Side-chain changes in a minibinder against an ArsR-family regulator

The target is an ArsR-family transcriptional regulator from Herpetosiphonaceae. Its site is largely helical, with proline, tyrosine and leucine set among polar and mostly basic neighbours.

Target sequence: MTGIIELIAQTTGCCAPASAGLNETEAEAISADFQVFAHPVRVQLLTLLTNSTDDVCVCDLEAAVAVKQPTVSYHLKLLREAGLVSCERRGPWAYYRVERERLASLKARINRHLDTWNR

Starting design, a 67-residue minibinder: GSSSSEEDIKEMKDFVEDFIRNNDDEELREKAREYLEDFKEAKRDDPRIDLEGFKEAMMEEIEELAG

Folding the sequences together gives this model.
């Protein structure tokens, strides 16, 4: 029945109740938001950064986790690419800070979605 | 997308070896070797480590060192 999908599209204008669920594109977008947090090292780094009143030297971030410097750099890059942290070089050292408006926006998107899992 | 850890490790090795062949700065070569060795350990310990992200982290640090 190679044409069954094509036949359905031709013979029905039926609207599935799309408001009850997510399409694939929407599901991928929210999944990506969750994935930003979905690693123990990233949770540790974000927690340290959000609890700090000042920018944090990369050396202190590396000392706070049990992985080696290239793996720390990898996780910091993922956080930076997501817009949650930024980096500034001061002499030989990189200093990191959390982007609080960007973090708030991410949290708002996640919370809006989680609220749909409630009545 | 993740693939088998062995396949990803081979690809990282090829990437680093290609970088070393095309770059004559020994400090940058040594940094690339550090990334390869750590990727092997990290990927064996945690399959969630993404190959493309690790390559990009390496190149960003190398560009920073070269600048």
């Amino acid at each position: 029945m190679t044409g069954i999908i094509e036949l359905i599209a031709q013979t029905t204008g039926c609207c599935a109740p799309a408001s009850a669920g997510l399409n694939e594109t929407e599901a991928e977008a929210i999944s990506a938001d969750f994935q930003v947090f979905a690693h123990p090292v990233r949770v540790q780094l974000l927690t340290l950064l959000t609890n700090s009143t000042d920018d944090v030297c990369v050396c202190d971030l590396e000392a706070a986790v049990a992985v080696k410097q290239p793996t720390v750099s990898y996780h910091l890059k993922l956080l930076r690419e997501a817009g949650l942290v930024s980096c500034e070089r001061r002499g030989p050292w990189a200093y990191y800070r959390v982007e609080r408006e960007r973090l708030a926006s991410l949290k708002a998107r996640i919370n809006r979605h989680l609220d749909t899992w409630n009545r | 997308g993740s693939s088998s850890s062995e396949e990803d490790i081979k690809e990282m090795k090829d990437f680093v070896e290609d970088f070393i062949r095309n770059n004559d700065d020994e400090e940058l070569r040594e940094k690339a070797r550090e990334y390869l060795e750590d990727f092997k350990e990290a990927k064996r310990d945690d399959p969630r480590i993404d190959l493309e992200g690790f390559k990009e982290a390496m190149m960003e640090e190398i560009e920073e060192l070269a600048g």

Nothing here was measured in a lab: the structures are predicted, and each effect is called from the model's assessment of the interface.

At the start, the binder's second helix meets target Lys68 through Thr71. The following loop reaches target His39 and Tyr74, and the third helix runs from target Pro70 past Lys77 to Arg89. Each trial makes one change to the baseline, the best design so far.

Trial 1 is D50F, which is predicted to bind more weakly. In the binder's loop, Asp50 rests against target Tyr74 and hydrogen-bonds to it through the backbone. Phe50 goes instead to target Lys68 and Pro70, and the pose shifts. Binder Ala42 and Asp45 pick up contacts, but hydrogen bonds to target Gln69 and the Thr71 backbone are lost, apparently a poor exchange.

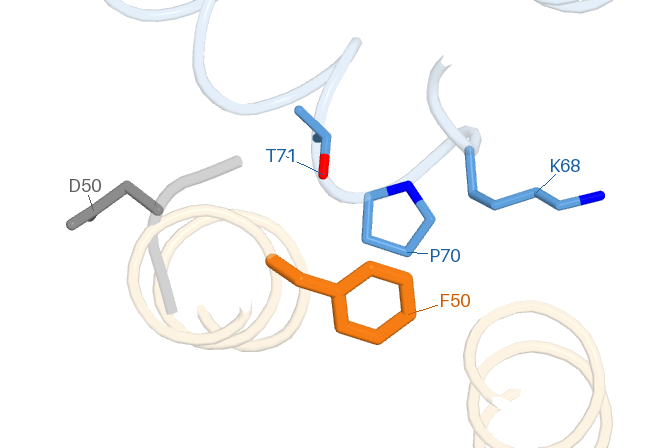
D50F near target Lys68, Pro70 and Thr71, with the old binder laid onto the new pose (old side chain gray, new one orange, target residues blue). Dashes in these pictures mark polar contacts in a single prediction; the discussion ignores those that don't recur across predictions.

With E60G in trial 2, computed binding goes down. Glu60, on the binder's third helix, lies against target Lys77 and forms a salt bridge with Arg80, whereas glycine holds no lasting contact. Those interactions seem worth the nearby like charge of target Glu81, and glycine may also loosen the helix.

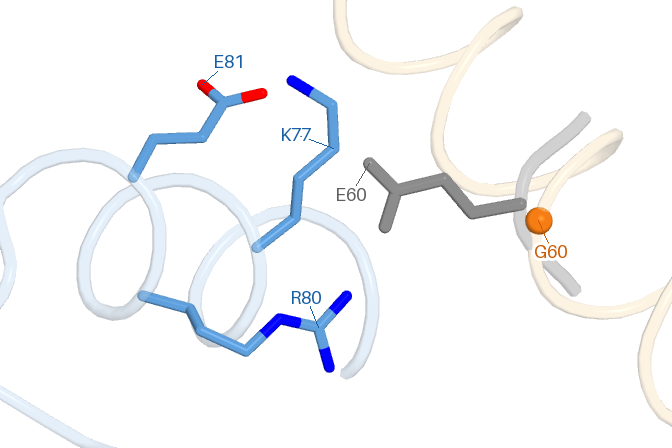
E60G beside target Lys77, Arg80 and Glu81.

Trial 3, E56L, is less likely to bind, by the model. One turn earlier on the same helix, Glu56 both touches target Lys77 and pairs with its charge. Leucine keeps only the packing, which suggests that the salt bridge matters.

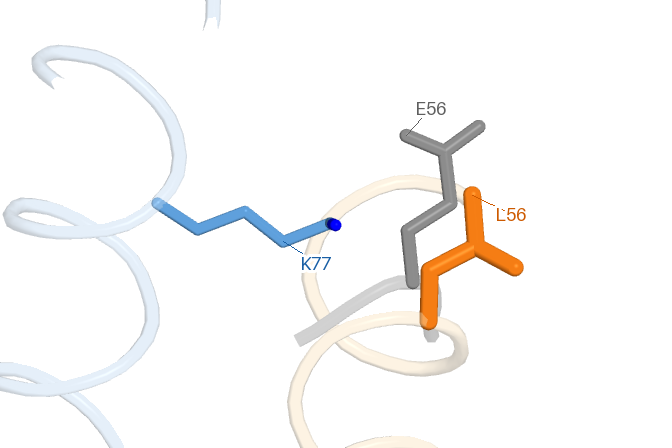
E56L beside target Lys77.

In trial 4, Y35A sends computed binding sharply down. Tyr35, on the binder's second helix, sits against target Pro70, and with alanine the model cannot place the binder reliably. Aromatic rings pair well with proline, and a methyl group is probably too small to substitute.

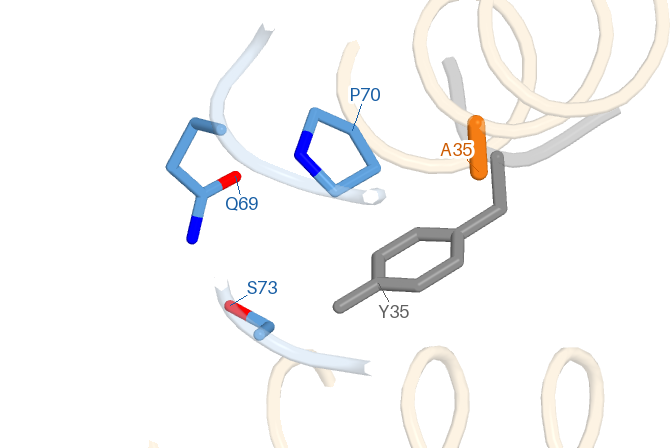
Y35A near target Gln69, Pro70 and Ser73.

Trial 5 makes D46A, and the design is predicted to bind much more weakly. The binder's loop loses the hydrogen bond from Asp46 to target His39, and alanine finds no regular partner. Binder Pro47 settles against target His39 and Pro40, evidently without making up the loss.

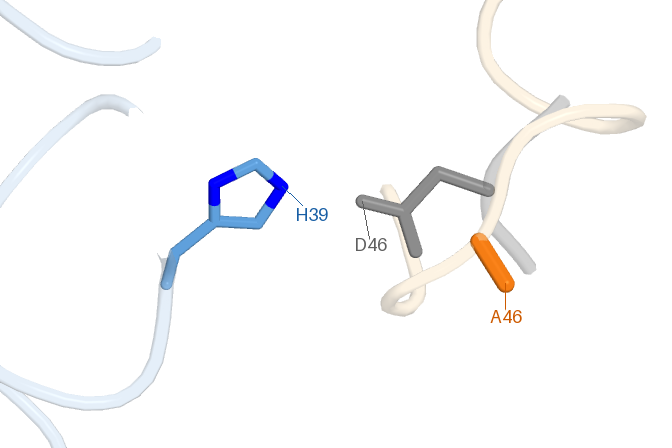
D46A beside target His39.

D38Y, in trial 6, is far less likely to bind, by the model. From the binder's second helix, Asp38 touches target Lys68 and Pro70 and hydrogen-bonds to both the backbone and side chain of Thr71. Tyrosine yields no dependable pose, presumably because its bulky ring cannot reproduce the close polar fit of a small carboxylate.

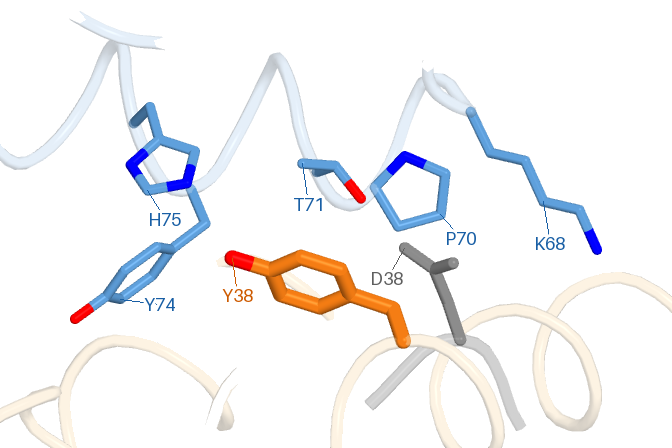
D38Y among target Lys68, Pro70, Thr71, Tyr74 and His75.

Trial 7 brings F54R, and computed binding falls steeply. Phe54 projects from the binder's third helix onto target Pro70, Thr71 and Tyr74. With arginine the binder's placement becomes uncertain, as one might expect from putting a charge on a largely nonpolar patch.

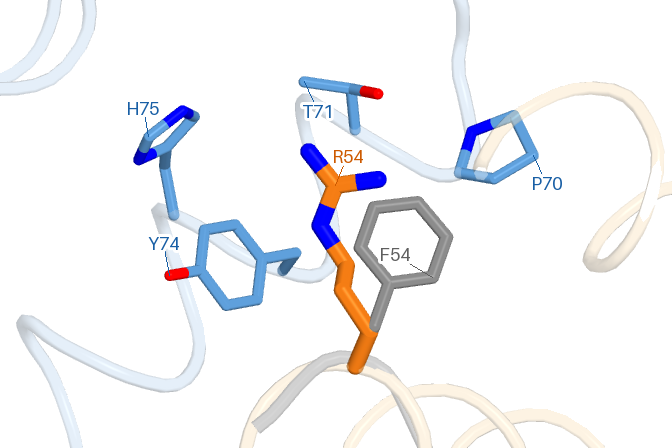
F54R laid onto the earlier design's pose, with target Pro70, Thr71, Tyr74 and His75.

Trial 8 is E61D, which is predicted to bind more tightly. Glu61, on the binder's third helix, hydrogen-bonds to target Gln69, while Asp61 bonds to both Gln69 and Ser73. Removing one methylene seems to position the same charge better between these polar groups. E61D joins the baseline.

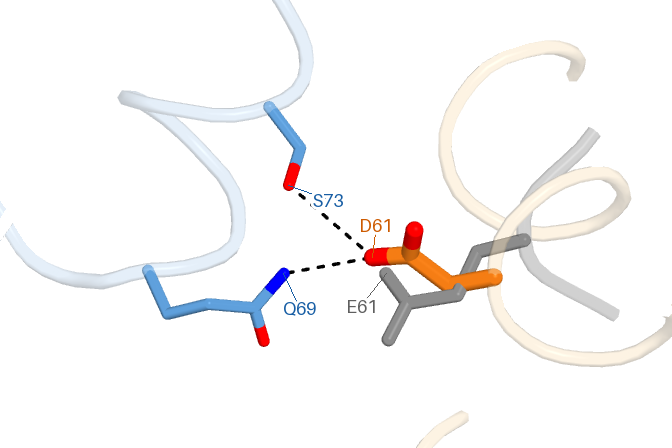
E61D beside target Gln69 and Ser73.

At the same position, D61L in trial 9 lowers computed binding greatly. Leucine trades both hydrogen bonds for packing against target Gln69, Pro70 and Ser73. Binder Ala57 gains contact with Ser73 too, but binder Lys31 and Tyr35 lose their bonds to target Gln69, as does binder Asp38 to the Thr71 backbone. A nonpolar group here appears to unsettle the surrounding polar network.

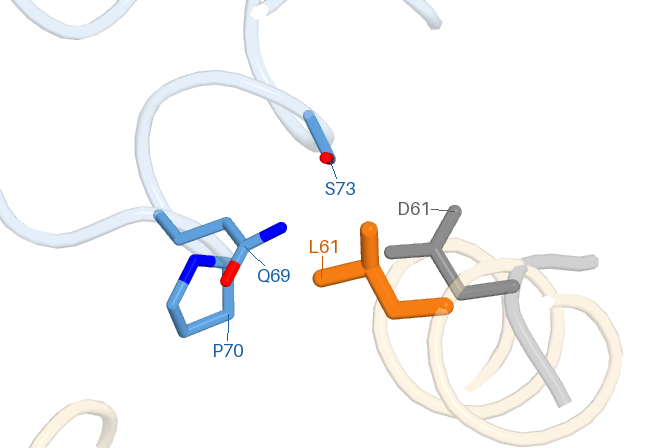
D61L near target Gln69, Pro70 and Ser73.

Trial 10, D61H, is predicted to bind far more weakly. Histidine touches and hydrogen-bonds to target Gln69 but misses Ser73, and binder Glu60 no longer lies against target Lys77. Together with the glutamate and leucine results, this suggests that the position needs a short acid, and that a bond to Gln69 alone is insufficient.

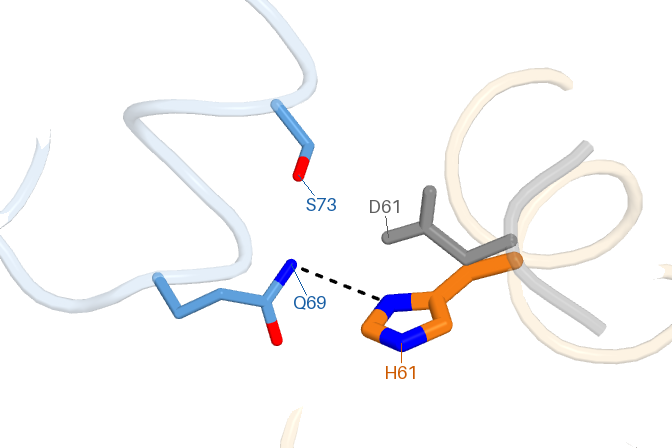
D61H beside target Gln69 and Ser73.

In trial 11, G53W makes the design much less likely to bind, by the model. Gly53, on the binder's third helix, only grazes target Tyr74 and Lys77. With tryptophan the model finds no convincing arrangement, probably because the indole is too large for the available space.

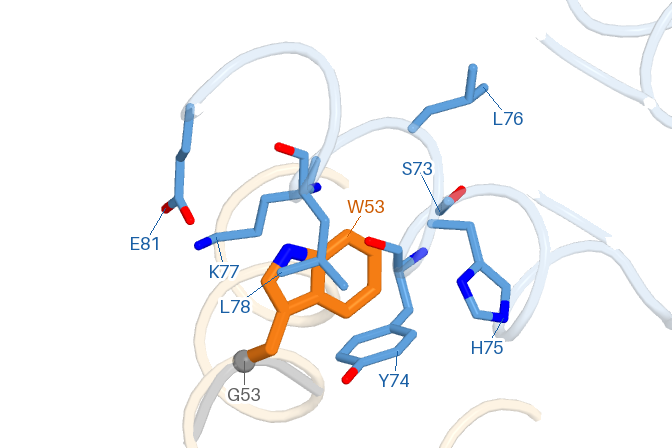
G53W laid onto the earlier design's pose, with target Ser73 through Leu78 and Glu81.

Trial 12 takes F54I, and computed binding drops a long way. Binder Phe54's contacts with target Pro70, Thr71 and Tyr74 give way to an uncertain pose. Since isoleucine is also hydrophobic, the broad, flat shape of the ring is likely part of what this patch needs.

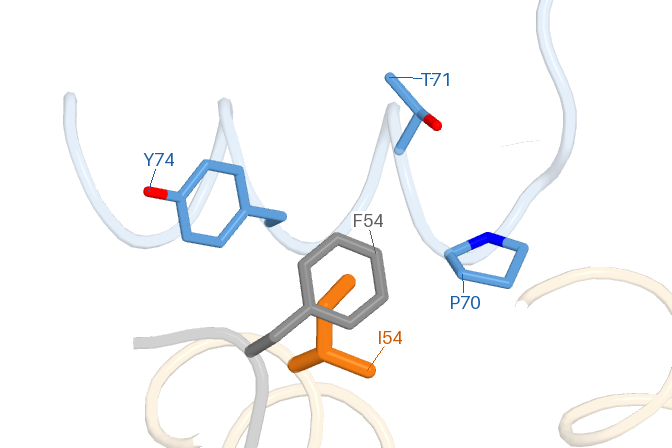
F54I near target Pro70, Thr71 and Tyr74.

For D46K, trial 13, the prediction is much weaker binding. In this baseline binder Asp46 merely brushes target His39, and lysine has similarly faint contact with His39 and Pro40. Elsewhere, binder Tyr35 loses its bond to target Gln69, and binder Asp50 its packing against target Tyr74. The local contacts don't explain so large an effect; given the alanine result, aspartate may help shape the loop.

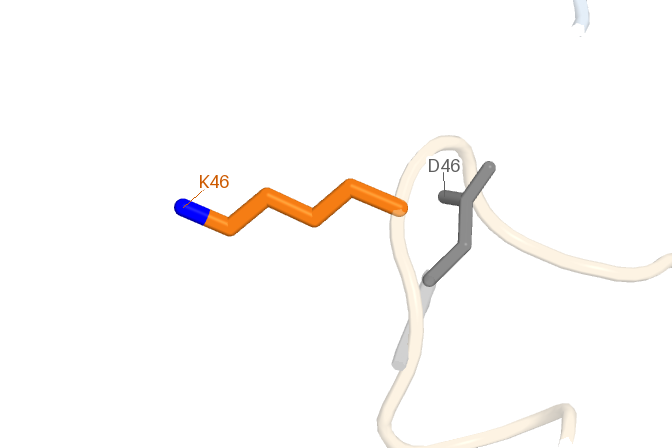
D46K with the old binder laid onto the new pose, and no target residue near enough to draw.

With R48S in trial 14, computed binding is about unchanged, and the baseline keeps arginine. Either side chain at this binder loop position scarcely reaches target Tyr74, so there seems little to gain or lose.

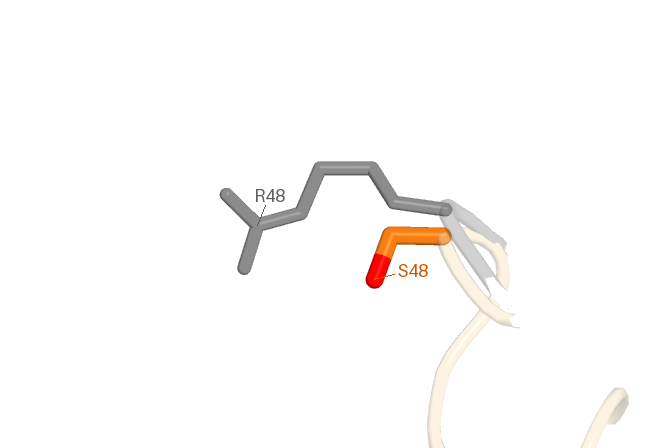
R48S, with no target residue near enough to draw.

Trial 15, Y35R, leaves the design far less likely to bind, by the model. In this baseline binder Tyr35 hydrogen-bonds to target Gln69 as well as covering Pro70. Arginine, like alanine, gives no reliable pose, so length and hydrogen-bonding groups apparently cannot replace the ring.

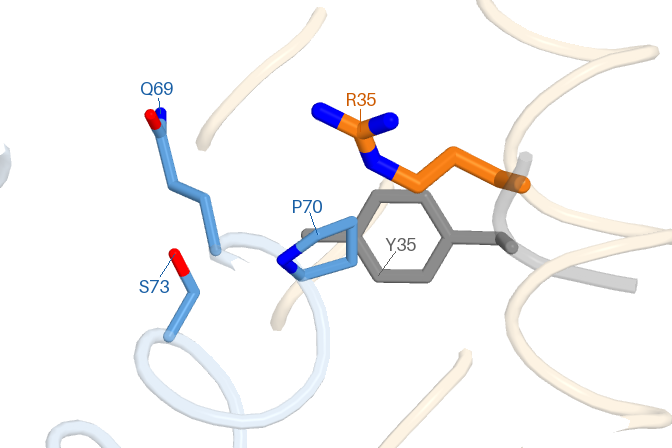
Y35R near target Gln69, Pro70 and Ser73.

Trial 16 makes G53V, and computed binding goes up. Where glycine hardly met the target, valine nestles against target Tyr74, Lys77 and Leu78, and binder Glu60 gains a salt bridge to that lysine. A modest hydrophobic side chain seems to fill a space that tryptophan would overfill. G53V is carried forward alongside E61D.

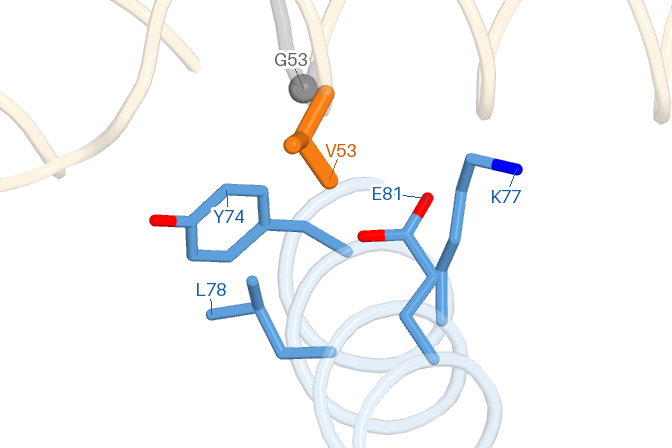
G53V among target Tyr74, Lys77, Leu78 and Glu81.

In trial 17, F54N is predicted to bind much more weakly. Without the binder's phenyl ring over target Pro70, Thr71 and Tyr74, the model again cannot settle on a pose. Charged, aliphatic and small polar replacements all behave alike, which points to the ring itself.

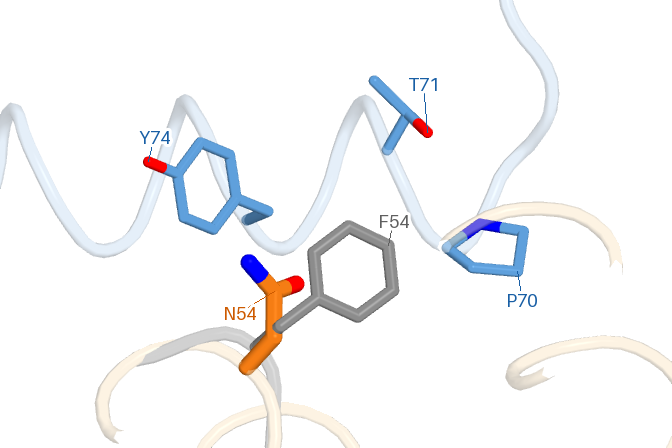
F54N laid onto the earlier design's pose, with target Pro70, Thr71 and Tyr74.

The best design carries E61D and G53V, and is predicted to bind far more tightly than the start. Its modelled interface is confident, although binder Asp61 now shows only the bond to target Gln69, so the Ser73 bond may not be the whole reason aspartate helps.

Final sequence: GSSSSEEDIKEMKDFVEDFIRNNDDEELREKAREYLEDFKEAKRDDPRIDLEVFKEAMMEDIEELAG

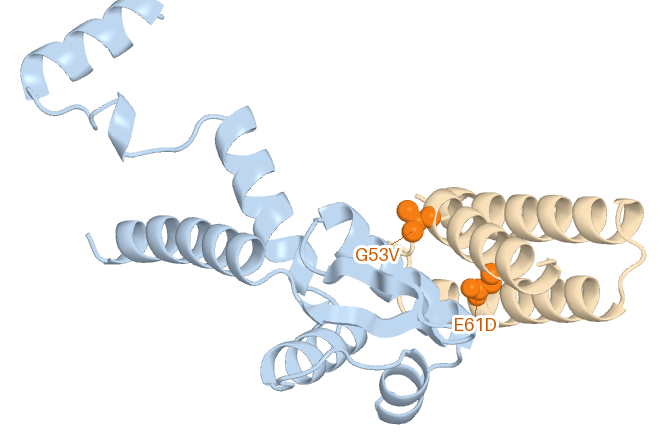
The whole final complex, target pale blue and binder pale orange, with the side chains changed by G53V and E61D as orange spheres.

Against this target, the predictions favor a closely fitted hydrophobic centre. The binder wants aromatic rings at Phe54, over target Pro70, Thr71 and Tyr74, and at Tyr35, against target Pro70. A compact nonpolar residue, Val53, suits the space beside target Tyr74, Lys77 and Leu78.

Around that centre they favor acids of suitable length: short binder Asp38 and Asp61 for hydrogen bonds to target Thr71 and Gln69, and longer binder Glu56 and Glu60 for salt bridges to target Lys77 and Arg80. The binder's loop does best with Asp46 and Asp50 retained, while position 48 tolerates serine. The predictions argue against removing either ring, putting large side chains at binder positions 38, 53 or 61, and giving up a salt bridge or hydrogen bond for hydrophobic contact alone.